Nanobody design against a Bacteroidota Impact N-terminal domain-containing protein

The starting design is a 118-residue nanobody that sits across a helical patch and neighboring strands of an Impact N-terminal domain-containing protein from Bacteroidota. All structures and binding outcomes here are computed predictions, not measurements.

Target sequence: MENYLTLAGSAEGGYTDRGSRFLAYLYPVWDEAEALVQVEARRREHHAARHVCWGVVLQADGSFTRGSDDGEPSGTAARPIVGALRSAGLTRVVGIVVRYFGGIKLGVPGLIAAYRGAVQDALARAELARREVENLLEIQFAYAAQPRVMQAVKAAGARVLREEWGEAGRLEVACGVGAVSLLSNTLCGLGVQVLDLGEWKG

Starting nanobody: QVQLVESGGGLVQAGGSLRLSCAASGSITDFFKMGWYRQAPGKQRDFLAVILNTGYAVYADSVKGRFTISRDNAKNTAYLQMNSLKVEDTAVYYCAALSVGEKIRRYWGQGTQVTVSS

In silico complex, binder last:
Amino acid sequence: MENYLTLAGSAEGGYTDRGSRFLAYLYPVWDEAEALVQVEARRREHHAARHVCWGVVLQADGSFTRGSDDGEPSGTAARPIVGALRSAGLTRVVGIVVRYFGGIKLGVPGLIAAYRGAVQDALARAELARREVENLLEIQFAYAAQPRVMQAVKAAGARVLREEWGEAGRLEVACGVGAVSLLSNTLCGLGVQVLDLGEWKG
Amino acid sequence: QVQLVESGGGLVQAGGSLRLSCAASGSITDFFKMGWYRQAPGKQRDFLAVILNTGYAVYADSVKGRFTISRDNAKNTAYLQMNSLKVEDTAVYYCAALSVGEKIRRYWGQGTQVTVSS
Repeated sequence: MENYLTLAGSAEGGYTDRGSRFLAYLYPVWDEAEALVQVEARRREHHAARHVCWGVVLQADGSFTRGSDDGEPSGTAARPIVGALRSAGLTRVVGIVVRYFGGIKLGVPGLIAAYRGAVQDALARAELARREVENLLEIQFAYAAQPRVMQAVKAAGARVLREEWGEAGRLEVACGVGAVSLLSNTLCGLGVQVLDLGEWKG
Repeated sequence: QVQLVESGGGLVQAGGSLRLSCAASGSITDFFKMGWYRQAPGKQRDFLAVILNTGYAVYADSVKGRFTISRDNAKNTAYLQMNSLKVEDTAVYYCAALSVGEKIRRYWGQGTQVTVSS
């Protein structure tokens, strides 16, 4: 997975059925910790609401999901929220849906439709972004190797994030995941130390 | 390369109906959403309706209940069924689509004229 689709910024939406109101809040998030920050903020904002349900899709390929029904019947809130996000092809997004009860029971099918619909309403209003999957590489080299290191970095399309100059040169670069092996092999062939620090958040 | 082509516009009496189509020509691409806008002379372009690739639709209040948006994902085509037309619906109608392929791009059609006579 060399890139993924996500939100460019937050989005909001709503859904109403038989007096019940479902308020959707979508946020781009890097990890579960960021998602939970947003969930807690919405819980404080809507302190009178009994249900603050949520679902998150994570990893570049969208393979990790988590969520909470927050007192709704099992499977009626988090799963539809995650489902709407995945059906739209998004990852690294949390969907939060706050419910205010309207006096008329909706039943399980009605709840599923409402949680899905609230998220879909927010998605209709959303701005999207496509993000590249990049790894952060640390490169240490003798000054004599600098021209060839810089040439290899440029040839791989990698971006220099930080330069440090001491007894030797040190670079931190963001490198597209598809180019990491080639760049690393090229640098290894030059006798240059390369450390892959994992996915770069950006 | 994607082009949006609107069709179905024309002259209609108040109370009548028209169905607009917006077909995407060029390579097949997944549109995250397709929508309809209109612009009357001397006014800003107004949002009318948008439909997601999931089939979920959102409408402006001014047309809710009278206009219905739909799409055929296999044909990359969106439709706007317009019923109970009023003289104030007279405008150039534009299709828009948001592609989420290699780059996120918004495309606009060139517009089709709808004229509603009293």

Numbering runs sequentially along each chain, without an antibody scheme. In the nanobody's CDR1, F32 lies against target A88 and L128, and K33 hydrogen-bonds to the backbone of target A124 and A126. In CDR2, L52, Y56 and V58 cover the target helix from Q120 to A124, Y56 hydrogen-bonds to target D121, and T54 meets target S87. In CDR3, V100 and I104 rest on the strand surface formed by target L5 and L128 to R130, while the backbones of V100 and G101 hydrogen-bond to target R130. All replacements are in the nanobody, and each variant is built on and compared with the best design so far.

L52E/T54Q/Y56R ranks far below the starting design, and the model cannot place it reliably. Originally, L52 lies against target Q120, L123 and A124, T54 against S87, and Y56 against Q120 and D121. Charged side chains may suit this close packing poorly, especially glutamate facing leucine and alanine, but the three effects cannot be separated.

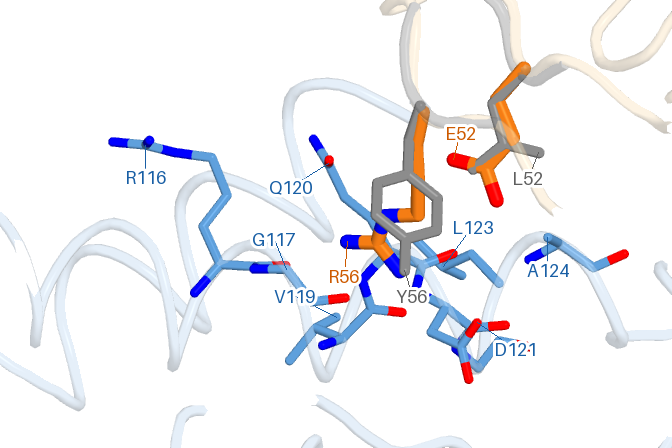
Y56R and L52E laid onto the earlier design's pose near target Q120, D121, L123 and A124, with old side chains gray, new ones orange and target residues blue. In every panel, a dashed line is a polar contact in that particular model; some don't hold up in repeat predictions, and the text doesn't count them.

F31P leaves the ranking about where it was. Neither phenylalanine nor proline at this CDR1 position keeps a steady contact with the target, and the loop appears to tolerate the more constrained backbone. It is not carried forward.

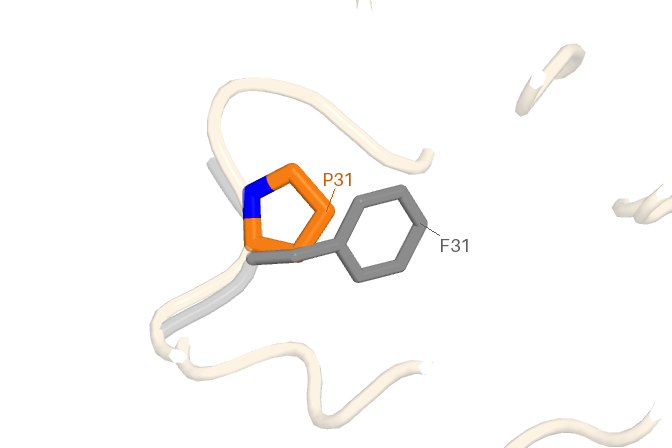
F31P, with no target residue close enough to be drawn.

With G101D, the nanobody is about as likely to bind as before, by the model. Aspartate keeps glycine's backbone hydrogen bond to target R130 but forms no salt bridge with it, so the added charge seems to go unused. Elsewhere, nanobody V58 loses contact with target A124. G101 stays.

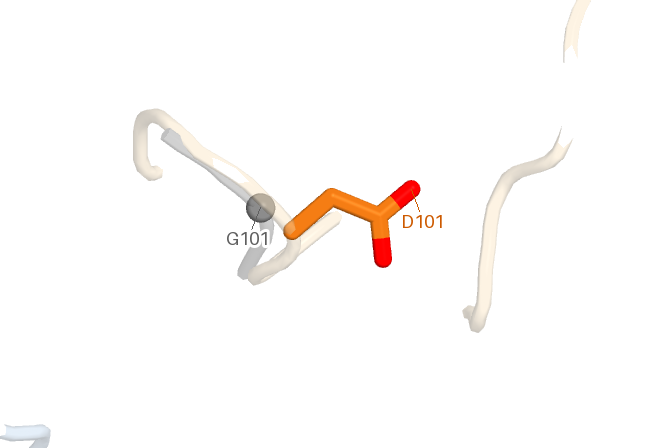
G101D, shown without target residues because none is near enough.

L52Y/L98R/G101R ranks much lower. No dependable complex is predicted, so only the old contacts are known: L52 fits against the target helix, L98 grazes target L128, and G101 bonds to target R130. Tyrosine may crowd the helix, and the arginines bring positive charge near a leucine and another arginine. Any of these could contribute.

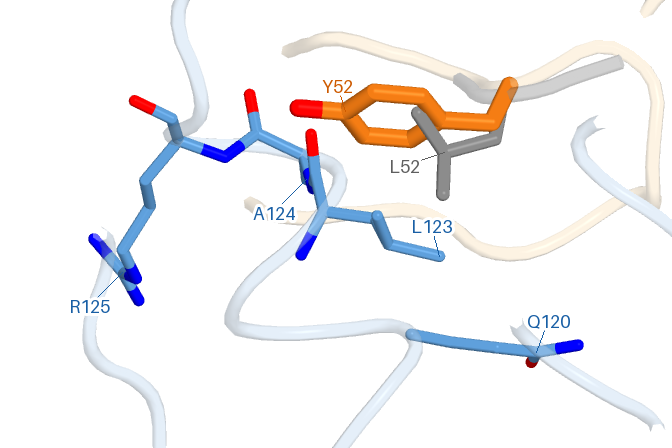
L52Y superimposed on the earlier design's pose, beside target Q120, L123, A124 and R125.

Y56D ranks about level with the starting design. Tyrosine's packing and hydrogen bond with target D121 disappear, while aspartate keeps contact with Q120, hydrogen-bonds to it and forms a salt bridge with target R116. Nanobody V50 also settles against target A124. The new contacts plausibly offset the lost ring, and Y56 is retained.

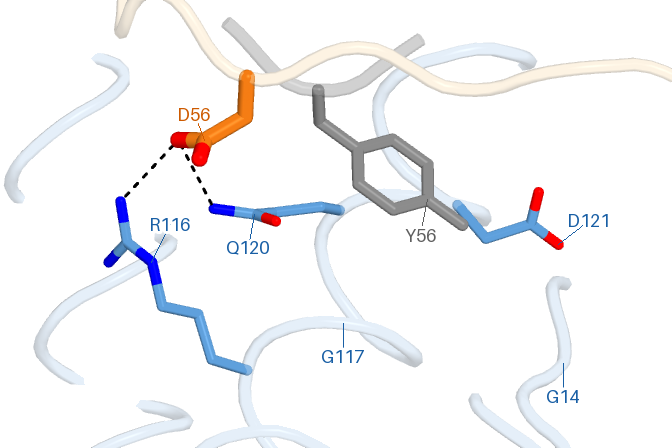
Y56D with target R116, G117, Q120 and D121.

The model finds F32Y/Y56K/I104F far less likely to bind, and its position on the target is uncertain. The variant adds a hydroxyl where F32 meets nonpolar target A88 and L128, removes the Y56 ring from the helix, and puts a bulky ring where I104 fits the strands. This result alone does not show which matters.

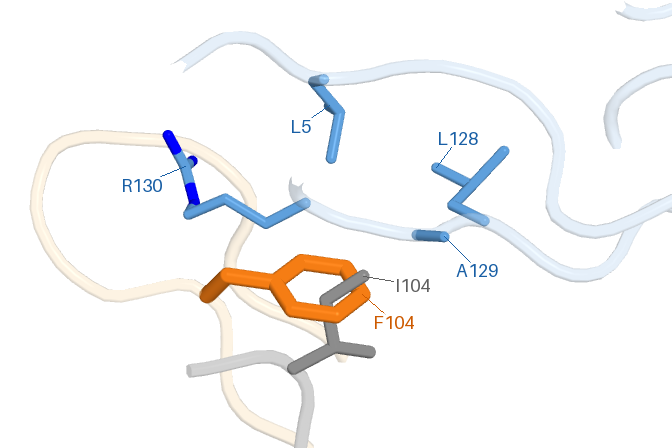
I104F next to target L5, L128, A129 and R130.

Y56K on its own also ranks far lower. Tyrosine's contacts with target Q120 and D121 give way to no reliably modelled interface. Lysine might seem a natural partner for D121, but it lacks the flat packing surface and may be repelled by target R116, which aspartate could pair with. This replacement could by itself account for the previous result.

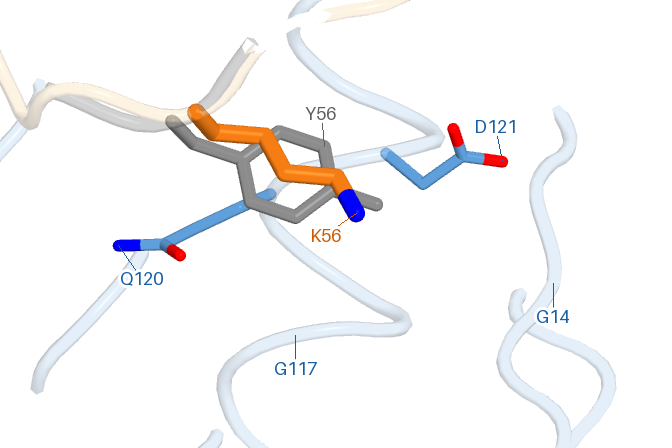
Y56K among target G14, G117, Q120 and D121.

D30N/S99D/I104V ranks higher and becomes the best design so far. Nanobody positions 30 and 99 have no steady target contact before or after. The smaller valine keeps isoleucine's contacts with target L128, A129 and R130 but no longer reaches L5, and nanobody T54 loses its contact with target S87. These contacts do not explain the gain, which belongs to the three replacements together.

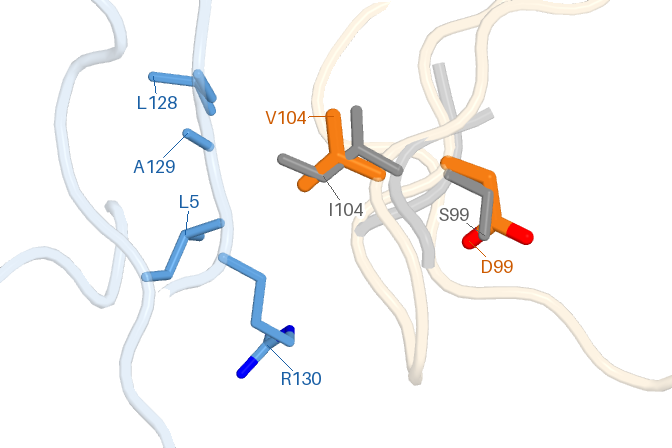
I104V and S99D, with target L5, L128, A129 and R130.

For V50R/Y56M/V104F the ranking falls sharply, and the model settles on no trustworthy arrangement. V50 only brushes target A124, so arginine brings bulk and charge to a small nonpolar contact. Methionine cannot reproduce the Y56 hydrogen bond to target D121, and phenylalanine may be too large where V104 meets the strand. None is tested alone.

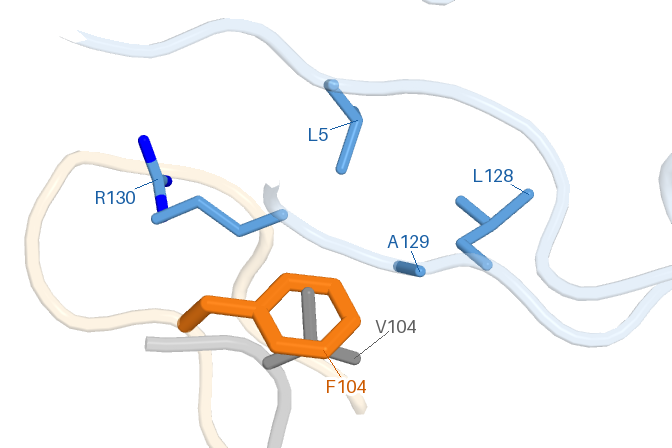
V104F facing target L5, L128, A129 and R130.

F32N/L52I/Y56K is much less likely to bind, by the model, and yields no reliable complex. In the best design so far, F32 contacts target A88, L123 and L128, a hydrophobic patch that asparagine would probably cover poorly, and L52 lies on the helix. Because Y56K already causes a large drop alone, little can be learned about the other two replacements.

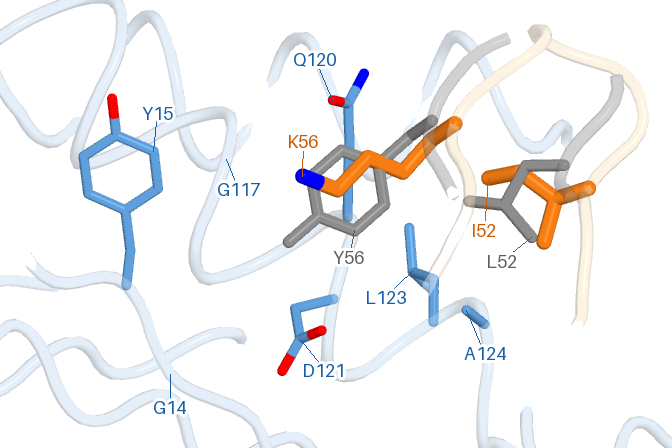
Y56K and L52I near target G117, Q120, D121, L123 and A124.

F32I/K33T/E102D ranks well below the best design so far, with no credible placement. Isoleucine offers less surface than F32 to the hydrophobic patch, and threonine is probably too short to make the K33 hydrogen bonds to the backbone of target A124 and A126. E102 has only marginal contact with target R130. The CDR1 replacements are the likelier cause, though this is not isolated.

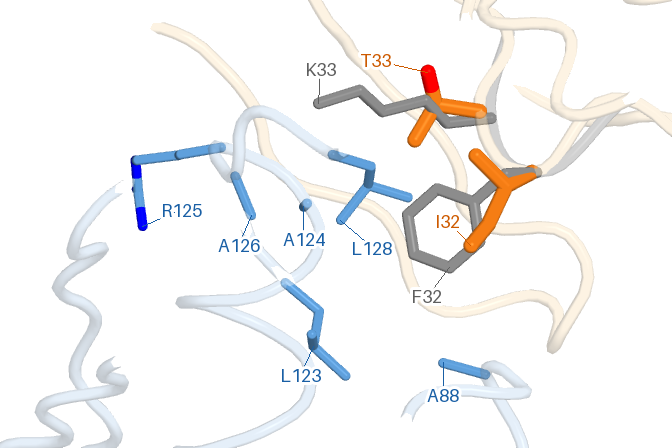
F32I and K33T beside target A88, L123, A124, A126 and L128.

F32M/V50I/T54H ranks far lower. Methionine keeps target L128 but loses A88 and L123, and histidine gives up the hydrogen bond that T54 makes to target Q120 in the best design so far. I50 sits more firmly on target A124, and nanobody K33 gains contact with A124 and a bond to the L123 backbone. However, nanobody L52 loses target L123, V104 loses L128, and V100 loses its bond to R130. The pattern suggests a loosening across all three loops that outweighs the local gains.

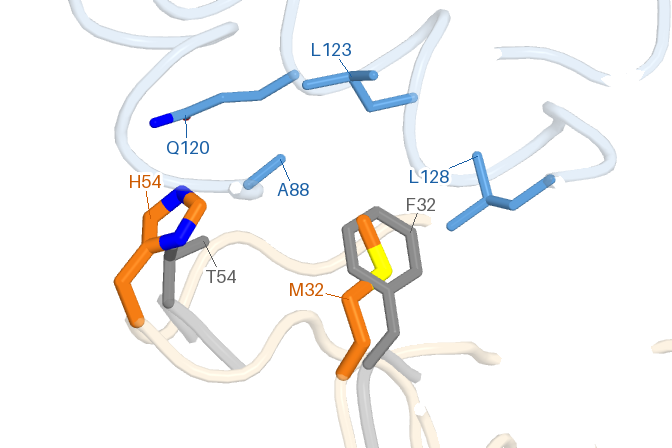
F32M and T54H with target A88, Q120, L123 and L128.

L52F/Y56L/L98F makes binding far less likely, by the model, which finds no convincing way to seat it. Rings replace leucines that fit against the target helix and target L128, possibly crowding both sites. Leucine at 56 lacks both the ring and the hydroxyl that tyrosine presents to target Q120 and D121. Staying hydrophobic is apparently not enough in this combination.

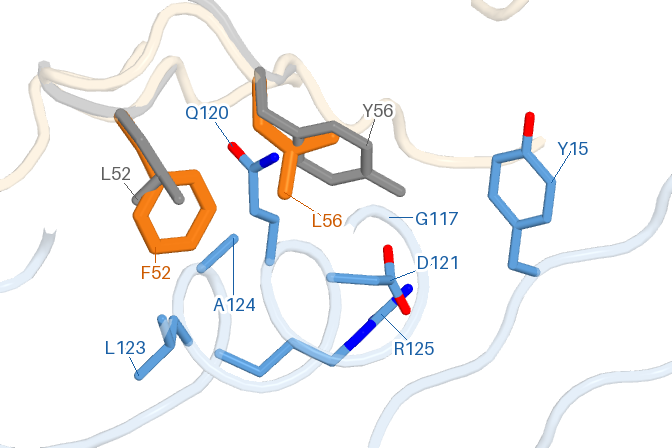
Y56L and L52F overlaid on the earlier design's pose, near target Q120, D121, L123 and A124.

L52I/K103E/R106E ranks higher and is carried forward as the best design so far. Isoleucine keeps target Q120 and A124 but releases L123. Nearby, nanobody N53 gains a hydrogen bond to the backbone of target A88, and T54 comes against S87 and A88, while F32 loses A88 and V58 loses its packing against A124. Position 103 has no steady target contact either way, and R106E removes a salt bridge with target E127. A reseating of CDR2 may explain the gain, but the two charge reversals could also contribute.

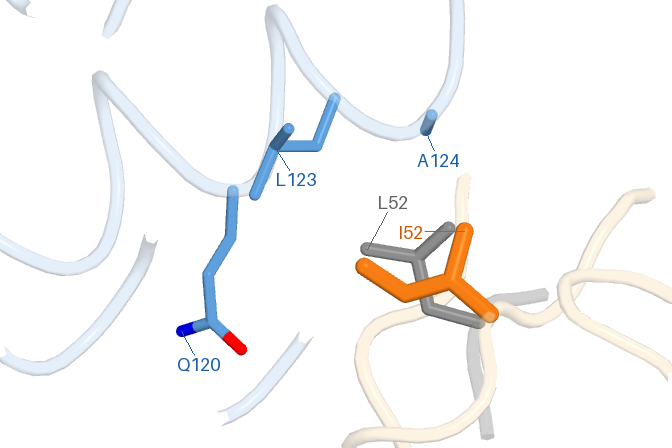
L52I against target Q120, L123 and A124.

I52L/V58T/E103Y makes little difference to the ranking and is not kept. Leucine regains target L123, T58 turns a glancing contact into a hydrogen bond with target D121, and Y103 finds no steady partner. Target A88 returns to nanobody F32 and loses its bond to N53 and its contact with T54. This suggests that position 52 helps select between two similarly acceptable arrangements.

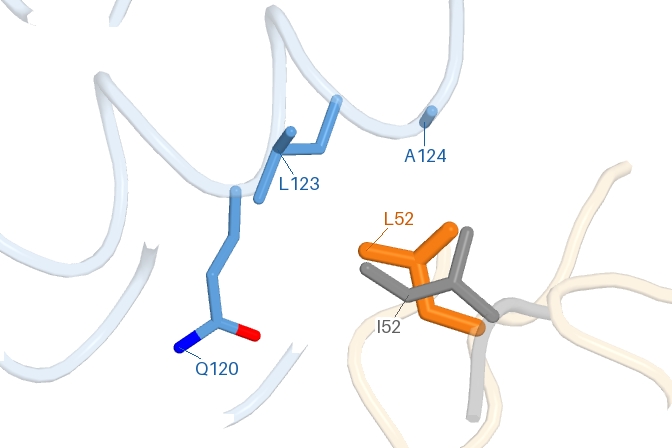
I52L alongside target Q120, L123 and A124.

Y56D, now made on the current best design, ranks far lower. Aspartate again gives up target D121 and hydrogen-bonds to Q120, but this time forms no salt bridge with R116. Nanobody T54 loses its own bond to Q120, although V58 gains packing against target D121 and A124. The missing salt bridge plausibly leaves the loss of tyrosine uncompensated, so the same replacement can fare differently as its surroundings change.

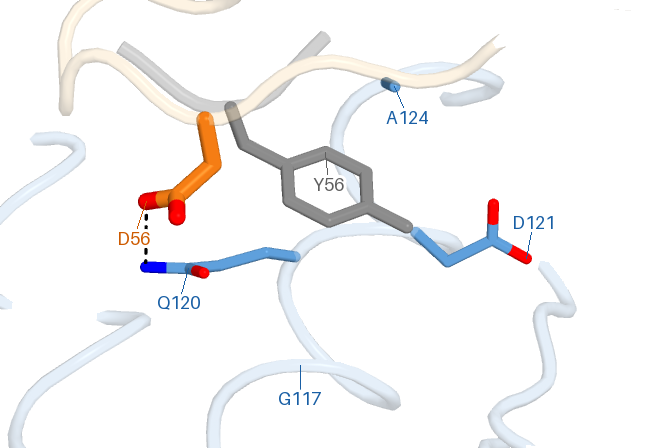
Y56D near target G117, Q120, D121 and A124.

G101T is more likely to bind, by the model, and becomes the best design so far. Glycine's backbone hydrogen bond to target R130 is reduced to a light touch, and nanobody K33 loses its bond to target A126. The contacts do not account for the improvement. Threonine might restrict the CDR3 backbone favorably, but that is conjecture.

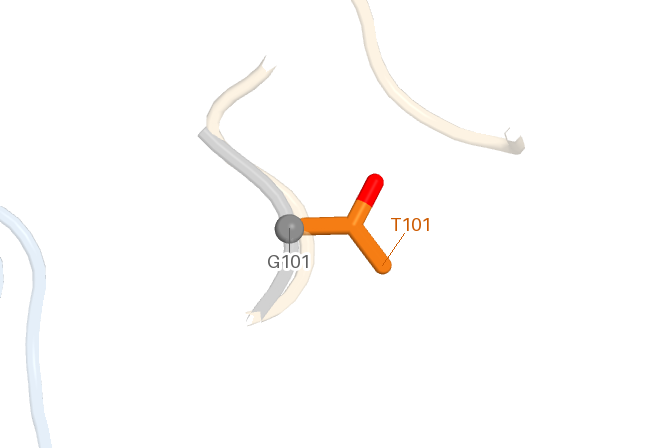
G101T, with no target residue within drawing distance.

The overall best design carries D30N/L52I/S99D/G101T/K103E/I104V/R106E. It ranks far above the starting design, and its interface is predicted with confidence.

Final nanobody: QVQLVESGGGLVQAGGSLRLSCAASGSITNFFKMGWYRQAPGKQRDFLAVIINTGYAVYADSVKGRFTISRDNAKNTAYLQMNSLKVEDTAVYYCAALDVTEEVREYWGQGTQVTVSS

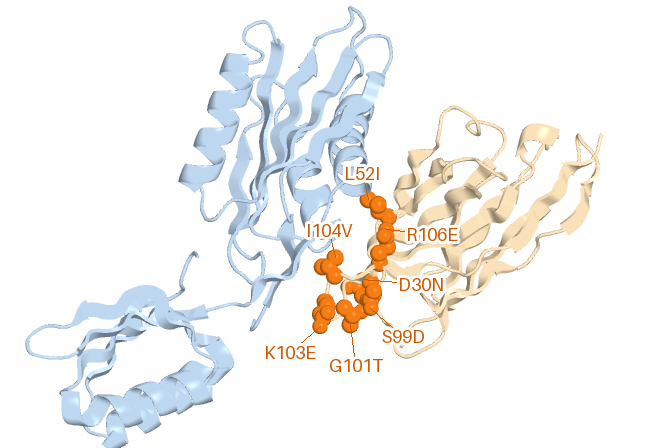
The whole final complex, with the target pale blue, the nanobody pale orange and side chains that differ from the start as orange spheres.

Against this target, the predictions favor keeping nanobody F32 on the hydrophobic surface of target L123 and L128, with the long K33 side chain reaching the backbone of A124. On the target helix, they favor isoleucine or leucine at nanobody position 52 against Q120 and A124, and tyrosine at 56 against Q120 and D121. Small polar residues suit the positions between them: N53 bonds to the backbone of target A88, and T54 contacts S87 and A88 while bonding to Q120. On the strands, the favored side chains are aliphatic and modest in size, with nanobody L98 on target L128, V104 on L128 and A129, and V100 on L5 with its backbone bonded to R130. Threonine is preferred to glycine at 101.

The clearest replacement to avoid is lysine at nanobody position 56, and aspartate there holds its rank only when it pairs with target R116. Replacing F32, or putting aromatic rings at 52, 98 or 104, always accompanies a large predicted loss, though only in combinations that leave the cause uncertain. Extra contacts are not a reliable goal in themselves, since every higher-ranking variant gives some up.